Client: A tryptophan near the target's C-terminal end catches my eye, with binder helices gathered around it. The target is a Peptidase M12A domain-containing protein from Paraphaeosphaeria, and the design is an 87-residue minibinder.

Target: MWPILGHEFGHVLGFGHEHQRDDRDKHILFNCDKVLGYQQSLAKLMTSGRPLSQQLAHDLLCNDWRTALSIGSTLNAFVYWPTQRMFGSFDKDSIMHYGSEGFSDKRLCTPSTPSGCPITTLNGEYIWPKMKVSAGDAQAAREMYPWREPALPGPARGK

Starting binder: GEHFQFFPADDGTIYLADGKSLPEDDFHRAVDAAPNNPGSLRGRLRRAIDVLVDYLENDQDEDRLEEVMEAANEFAQLIAEVIEEAQ

Modelled complex:
Amino acid sequence: MWPILGHEFGHVLGFGHEHQRDDRDKHILFNCDKVLGYQQSLAKLMTSGRPLSQQLAHDLLCNDWRTALSIGSTLNAFVYWPTQRMFGSFDKDSIMHYGSEGFSDKRLCTPSTPSGCPITTLNGEYIWPKMKVSAGDAQAAREMYPWREPALPGPARGK
Amino acid sequence: GEHFQFFPADDGTIYLADGKSLPEDDFHRAVDAAPNNPGSLRGRLRRAIDVLVDYLENDQDEDRLEEVMEAANEFAQLIAEVIEEAQ
């Protein structure tokens, strides 16, 4: 509960997902077909509007966030978002970074079988959910909101 | 969901859920133009941010949940006021 609230407060402050940064592929592996609902999304895209081949539908679904969004696919939470404001370097510890289990098929994605997970480290390792804001998250907040706190009104002397 | 009320983009623009936008620099200029005291738009916004960040950086205490939710609501209200003033 609390880590979910922390993640959502990050969105309130205007922060997007760390795993959707435009440089994310230098830091994690995205296994698009391991996202829960991938097959349903693929089928929906292939049969809606103009006909698409399976390969083209896959390429759009996994690389074009507008396509994933337009059909209500869970893939829109994983395809990179090239327009989000980025703060500092990629932060693997960010509370805005999904763990490997996010939107996974739990029968395929486990800490001992990370190859079945939507995302892993570059070495194919399981990414544990983040439970706490990182130093990078705190710095991002300072960068976005740099204003000084005003002085308190007197007479708070001696505190 | 995936819709943001307040989304800073990499082109220096802040996009809003209602389809409006403003330059990020104009947002900061509007905040900086407010009087620098605890009751002003600027002071209240900083305090709400500090409550949210402090909660996230420390043990996330259930006893503080109401305070943190109030800070999130205050932040959202103040952001809307800043955006209106900047336009």

Consultant: That is the target's Trp147. Every structure and binding outcome we discuss is predicted, and none is measured.

Client: The first binder mutant is Glu24Asp+Phe75Leu. Glu24 forms a salt bridge with target Arg85, and Phe75 lies against target Val12, Leu13 and Tyr145. Does the pair weaken or strengthen binding?

Consultant: It weakens predicted binding, and no reliable pose emerges. Both side chains shrink and may fall short of their partners.

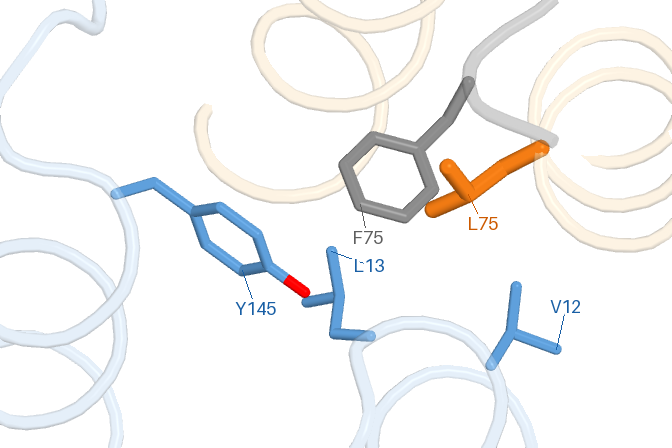
Phe75Leu beside target Val12, Leu13 and Tyr145, with the old side chain gray, the new one orange and target residues blue. Only one of the repeated predictions is pictured each time, with dashes for its possible hydrogen bonds; a bond that most other predictions lack is treated as absent in the text.

Client: Could Phe4Ile+Pro8Glu+Ala72Val cost the binder some grip? Phe4 touches target His11 and Trp81, Pro8 meets target Gly14, Arg85 and Met144, and Ala72 faces target Phe9.

Consultant: Yes, the modelled grip loosens greatly, leaving the placement uncertain. Burying a charge at position 8 could be costly, though the substitutions cannot be separated.

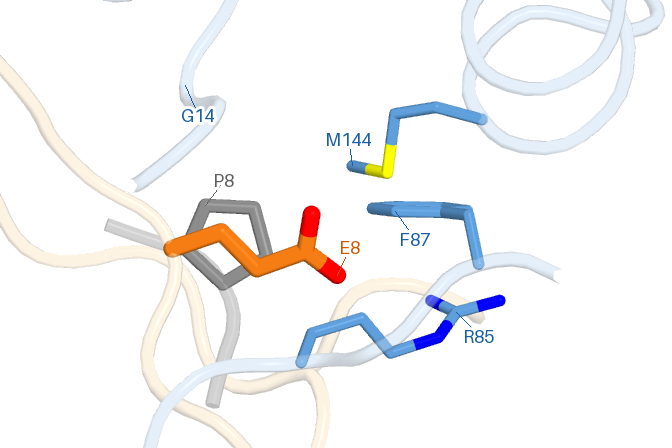
Pro8Glu laid onto the earlier pose, near target Gly14, Arg85, Phe87 and Met144.

Client: Is Glu2Val+Leu45Val+Ala72Phe neutral for binding? Glu2 grazes target His17, Leu45 rests on target Trp147, and Ala72 on target Phe9.

Consultant: Yes, about neutral in the prediction, so it is not kept. Val2 has no lasting contact and Val45 only brushes Trp147, while Phe72 reaches target Phe9 and Val12. Gains and losses may cancel.

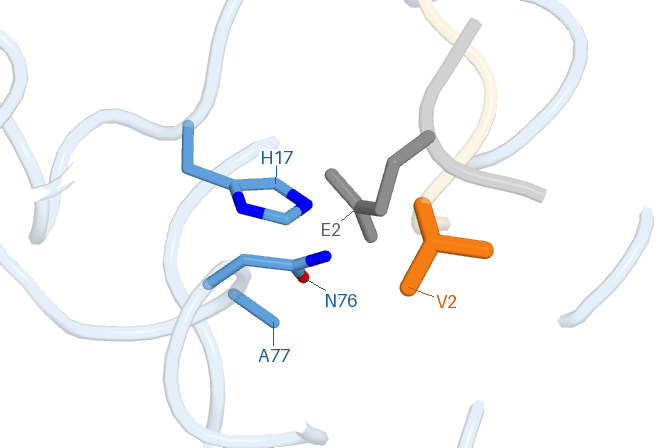
Glu2Val near target His17, Asn76 and Ala77.

Client: Arg46, on the binder's second helix, hydrogen-bonds to the backbone of target Tyr145 and Trp147. Does Arg46Gln weaken or strengthen binding?

Consultant: Neither; predicted binding is steady, and we stay with the starting design. Gln46 leans on target Arg148, which gains a salt bridge with binder Asp50, perhaps offsetting the lost bonds.

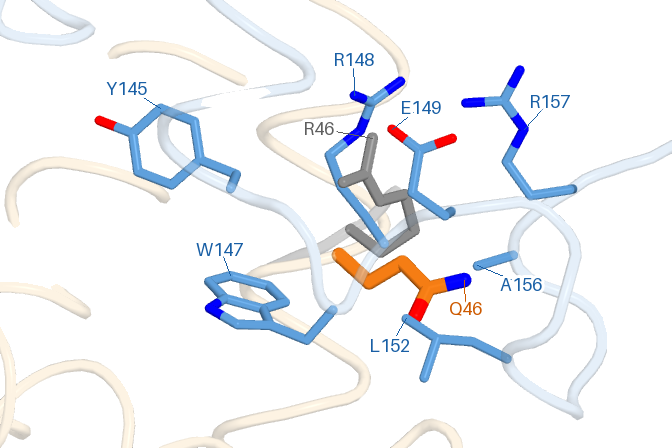
Arg46Gln near target Tyr145, Trp147, Arg148 and Glu149.

Client: Could Asp10Glu+His28Phe+Glu57Gln cost some grip? Asp10 pairs backbones with target Thr83, His28 hydrogen-bonds to target Met144 and Trp147, and Glu57 touches target Ala138.

Consultant: Yes, the computed grip loosens, with no dependable pose. Phenylalanine cannot make histidine's side-chain hydrogen bonds, which is one possible cause.

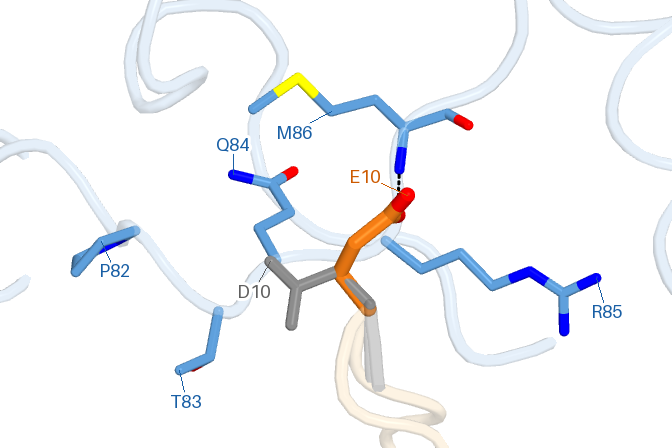
Asp10Glu near target Thr83, Gln84 and Arg85.

Client: Is Ile49Met+Phe75Tyr a neutral change? Ile49 sits against target Tyr145 and Trp147, and Phe75 against target Val12, Leu13 and Tyr145.

Consultant: No, it is predicted to be detrimental, and the pose is unresolved. This largely nonpolar patch may dislike an added hydroxyl, or the more flexible methionine.

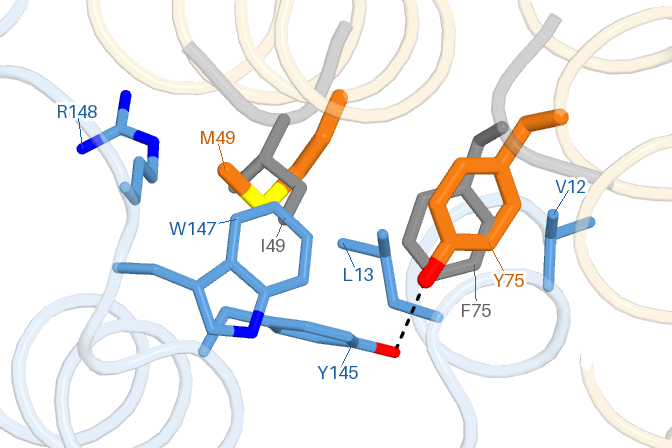
Ile49Met+Phe75Tyr near target Val12, Leu13, Tyr145 and Trp147.

Client: Does Phe7Met+Phe27Tyr+Asp61Val weaken or strengthen binding? Phe7 covers target Trp81, Thr83 and Gln84, Phe27 meets target Tyr145 and Trp147, and Asp61 skims target Trp2.

Consultant: It weakens binding in the model. Disturbed aromatic packing is plausible, but there is no trustworthy pose to confirm it.

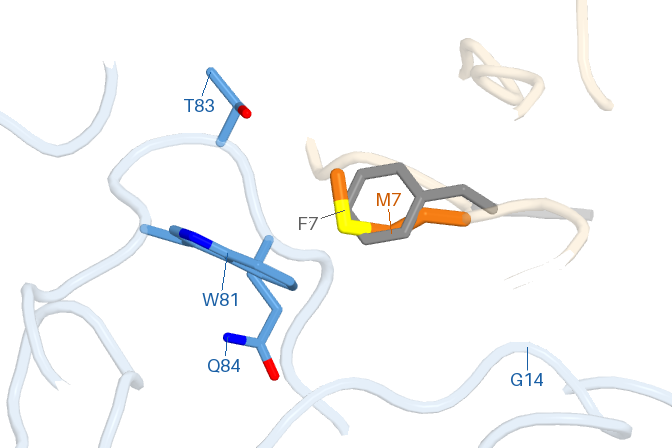
Phe7Met near target Trp81, Thr83 and Gln84.

Client: Could Phe7Ile+Asn37Ser+Gln60Leu loosen the hold? Phe7 lies on target Trp81, Asn37 grazes target Pro150, and Gln60 touches target Trp2 and hydrogen-bonds to the backbone of target Met131.

Consultant: Yes, the predicted hold loosens sharply, without a settled pose. Both mutants lacking the Phe7 ring suffer, hinting that it matters, though neither isolates it.

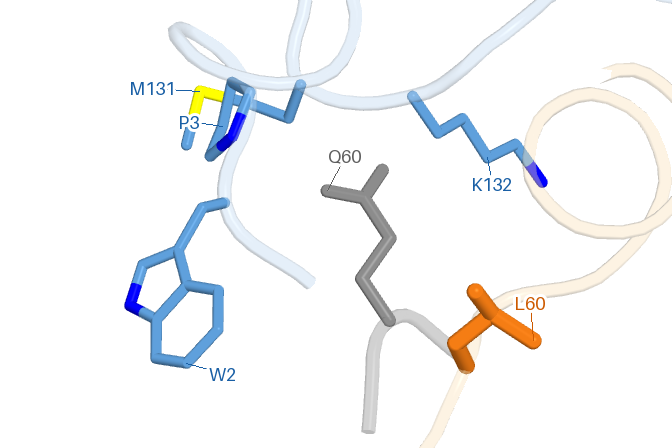
Gln60Leu near target Trp2, Pro3, Met131 and Lys132.

Client: Asn36, in a binder loop, touches target Pro150. Is Asn36Asp neutral?

Consultant: Yes, neutral as modelled, and it is not adopted. Asp36 makes no consistent contact, suggesting that the Pro150 contact contributes little.

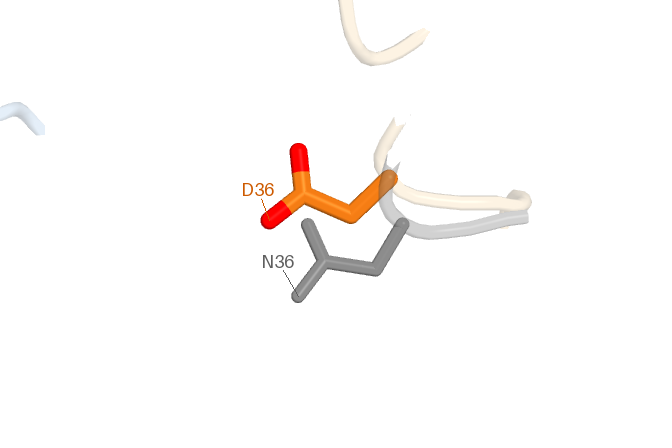
Asn36Asp, with the old binder laid onto the new pose and no target residue close enough to draw.

Client: Does Leu45Ile, where the leucine rests on target Trp147, weaken or strengthen binding?

Consultant: Neither; expected binding is steady, so leucine stays. Ile45 loses the contact while binder Asp32 gains a hydrogen bond to Trp147, possibly compensating.

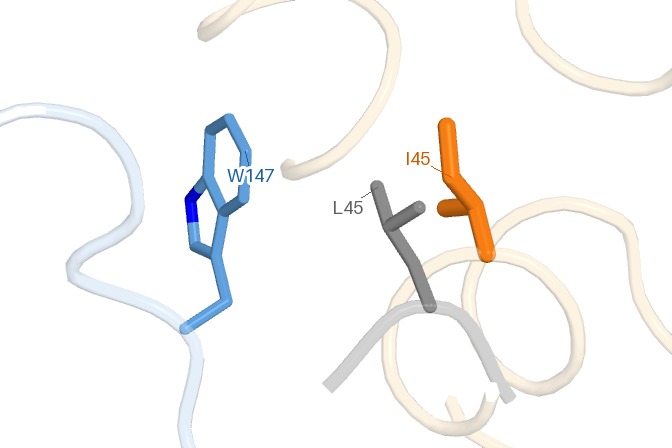
Leu45Ile beside target Trp147.

Client: Could Arg46Gln+Leu56Gln cost some grip? Arg46 bonds to the target backbone at Tyr145 and Trp147, and Leu56, in a loop, touches target Gly6 and Val133.

Consultant: No, the predicted grip tightens greatly, and this becomes the working design. Gln56 keeps both contacts and hydrogen-bonds to the backbone of target Gly6, while Gln46 bonds to that of target Glu149. Arg46Gln alone is neutral, so Leu56Gln probably makes the difference, by itself or in concert with it. An amide suits exposed backbone, which leucine can only lean on.

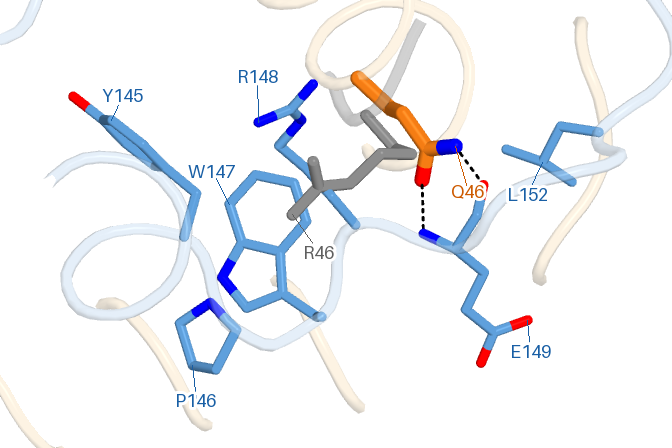
Arg46Gln near target Trp147, Arg148 and Glu149.

Client: On that working design, is Pro8Ser+Ala9Thr neutral? In the binder's strand, Pro8 contacts target Gly14, Arg85 and Met144, while Ala9 brushes target Thr83 through Arg85.

Consultant: No, it is strongly detrimental in the prediction, with no credible pose. Both polar replacements of Pro8 accompany large losses, suggesting a nonpolar preference, although neither comes alone.

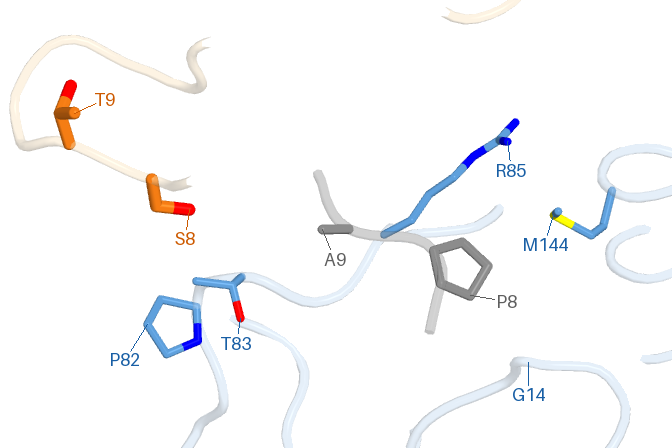
Pro8Ser+Ala9Thr laid onto the earlier pose, near target Gly14, Thr83, Arg85 and Met144.

Client: Does Phe6Leu+Glu24Asp+Gln46Arg weaken or strengthen binding? Phe6 meets target Leu13, Gly14, Met144 and Tyr145, Glu24 pairs with target Arg85, and Gln46 bonds to target Glu149.

Consultant: It weakens computed binding greatly, and the placement is unclear. Glu24Asp again appears in a weaker mutant, so reach toward Arg85 may matter, but either other substitution could be responsible.

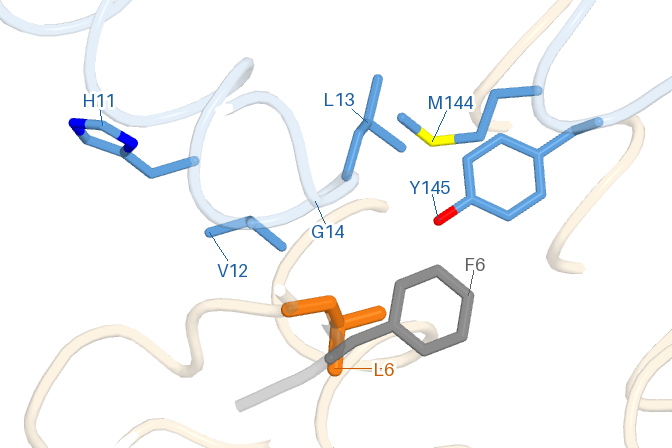
Phe6Leu near target Leu13, Gly14, Met144 and Tyr145.

Client: Could Phe4Tyr+Pro8Leu+Leu52Phe cost some grip? Phe4 touches target His11, Gly16 and Trp81, Pro8 pairs backbones with target Arg85, and Leu52, on the second helix, meets target Phe9 and Leu13.

Consultant: No, the modelled grip tightens, and all three carry forward. The pose shifts, and Tyr4 has no stable contact. Leu8 keeps the Arg85 pairing, reaches target Phe15 and Phe87, and adds a backbone hydrogen bond with target Gly14, plausibly through the NH that proline lacks. Phe52 extends to target Gly10, Phe15, Val133 and Ala141. Fuller nonpolar packing at either position could explain the gain.

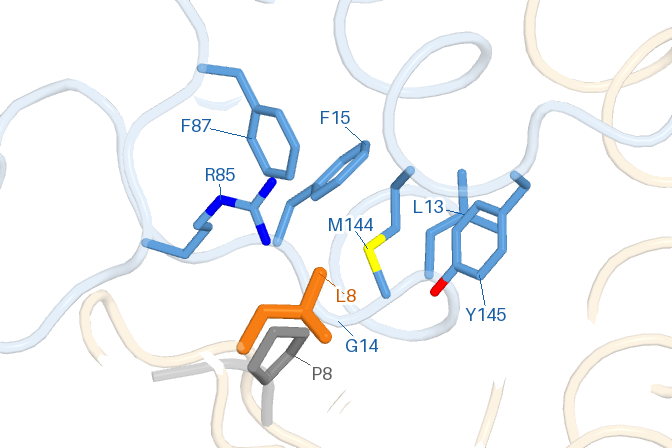
Pro8Leu near target Gly14, Phe15, Arg85 and Phe87.

Client: Is Ala9Glu+Tyr55Phe neutral? Ala9 grazes target Thr83, while Tyr55 lies on target Leu5 and hydrogen-bonds to the target backbone at Gly6 and Val133.

Consultant: Yes, neutral by prediction, so the working design stands. Phe55 keeps the Val133 bond but loses the one to Gly6, and Glu9 gains one to Thr83, perhaps an even trade.

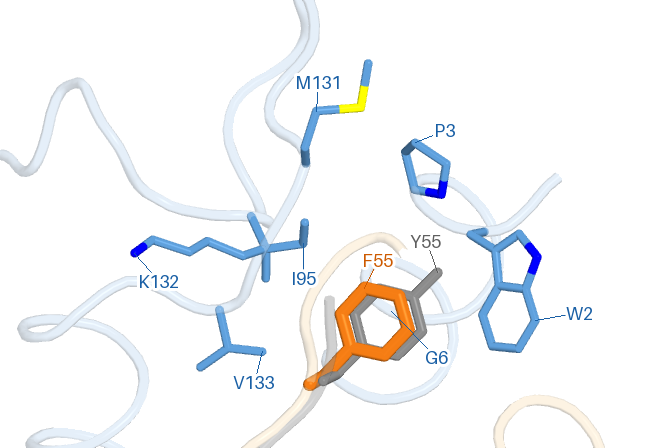
Tyr55Phe near target Trp2, Gly6, Lys132 and Val133.

Client: Ile83, on the binder's third helix, has no regular contact with the target. Does Ile83Val weaken or strengthen binding?

Consultant: It strengthens predicted binding greatly and joins the working design. Val83 makes no regular contact either. Elsewhere, binder His28 and Asp32 engage target Trp147, and binder Arg47 forms a salt bridge with target Glu149. The helices may settle differently, but the contacts do not explain how.

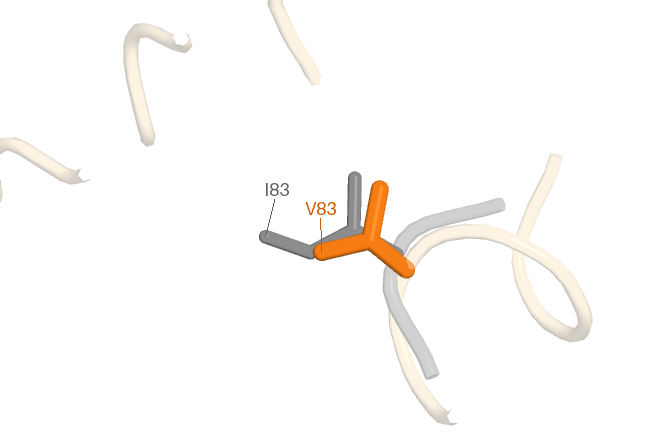
Ile83Val, with no target residue close enough to draw.

Client: Could Tyr4Gly+Phe52Ile cost some grip? Tyr4 now rests on target His11 and Trp81, and Phe52 nestles among target residues including Phe9, Leu13, Phe15, Val133 and Ala141.

Consultant: Yes, the predicted grip loosens greatly, so neither is kept. The pose shifts, Gly4 loses contact, and Ile52 retains only target Phe9 and Leu13. An underfilled pocket is a likely cause, though glycine's flexibility may contribute.

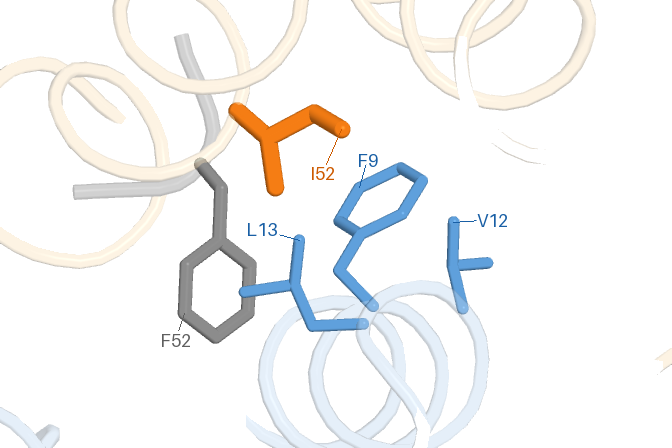
Phe52Ile near target Phe9, Val12 and Leu13, with the old binder laid onto the new pose.

Client: Which design comes out best overall?

Consultant: The one carrying Phe4Tyr+Pro8Leu+Arg46Gln+Leu52Phe+Leu56Gln+Ile83Val. It is predicted to bind far better than the start, with a confidently modelled interface.

Final binder: GEHYQFFLADDGTIYLADGKSLPEDDFHRAVDAAPNNPGSLRGRLQRAIDVFVDYQENDQDEDRLEEVMEAANEFAQLIAEVVEEAQ

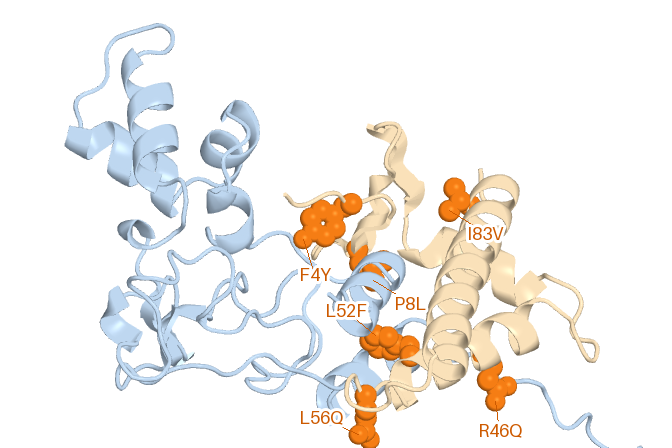
The final complex, with the target pale blue, the binder pale orange and side chains that differ from the start as orange spheres.

Client: So what does this target want from a binder?

Consultant: The predictions favor substantial nonpolar side chains around target Phe15: an aromatic ring at binder position 52, and leucine at 8, whose backbone pairs with target Gly14 and Arg85. They also favor keeping the binder's Phe6 and Phe75 on target Leu13, Tyr4 and Phe7 on target Trp81, and Phe27 and His28 on target Trp147.

Around that core, they favor polar groups with enough reach: binder Glu24 for target Arg85, Gln46 for the backbone of target Glu149, and glutamine at 56, though it ends up against target Lys132 without its Gly6 bond. Binder positions 36 and 45 look tolerant, and valine is preferred at 83, away from the interface.

Most of this evidence comes from combined substitutions, so individual blame is uncertain. Still, the predictions argue against polar side chains at 8, shortening Glu24, replacing Phe75, or removing the rings at 7 and 52.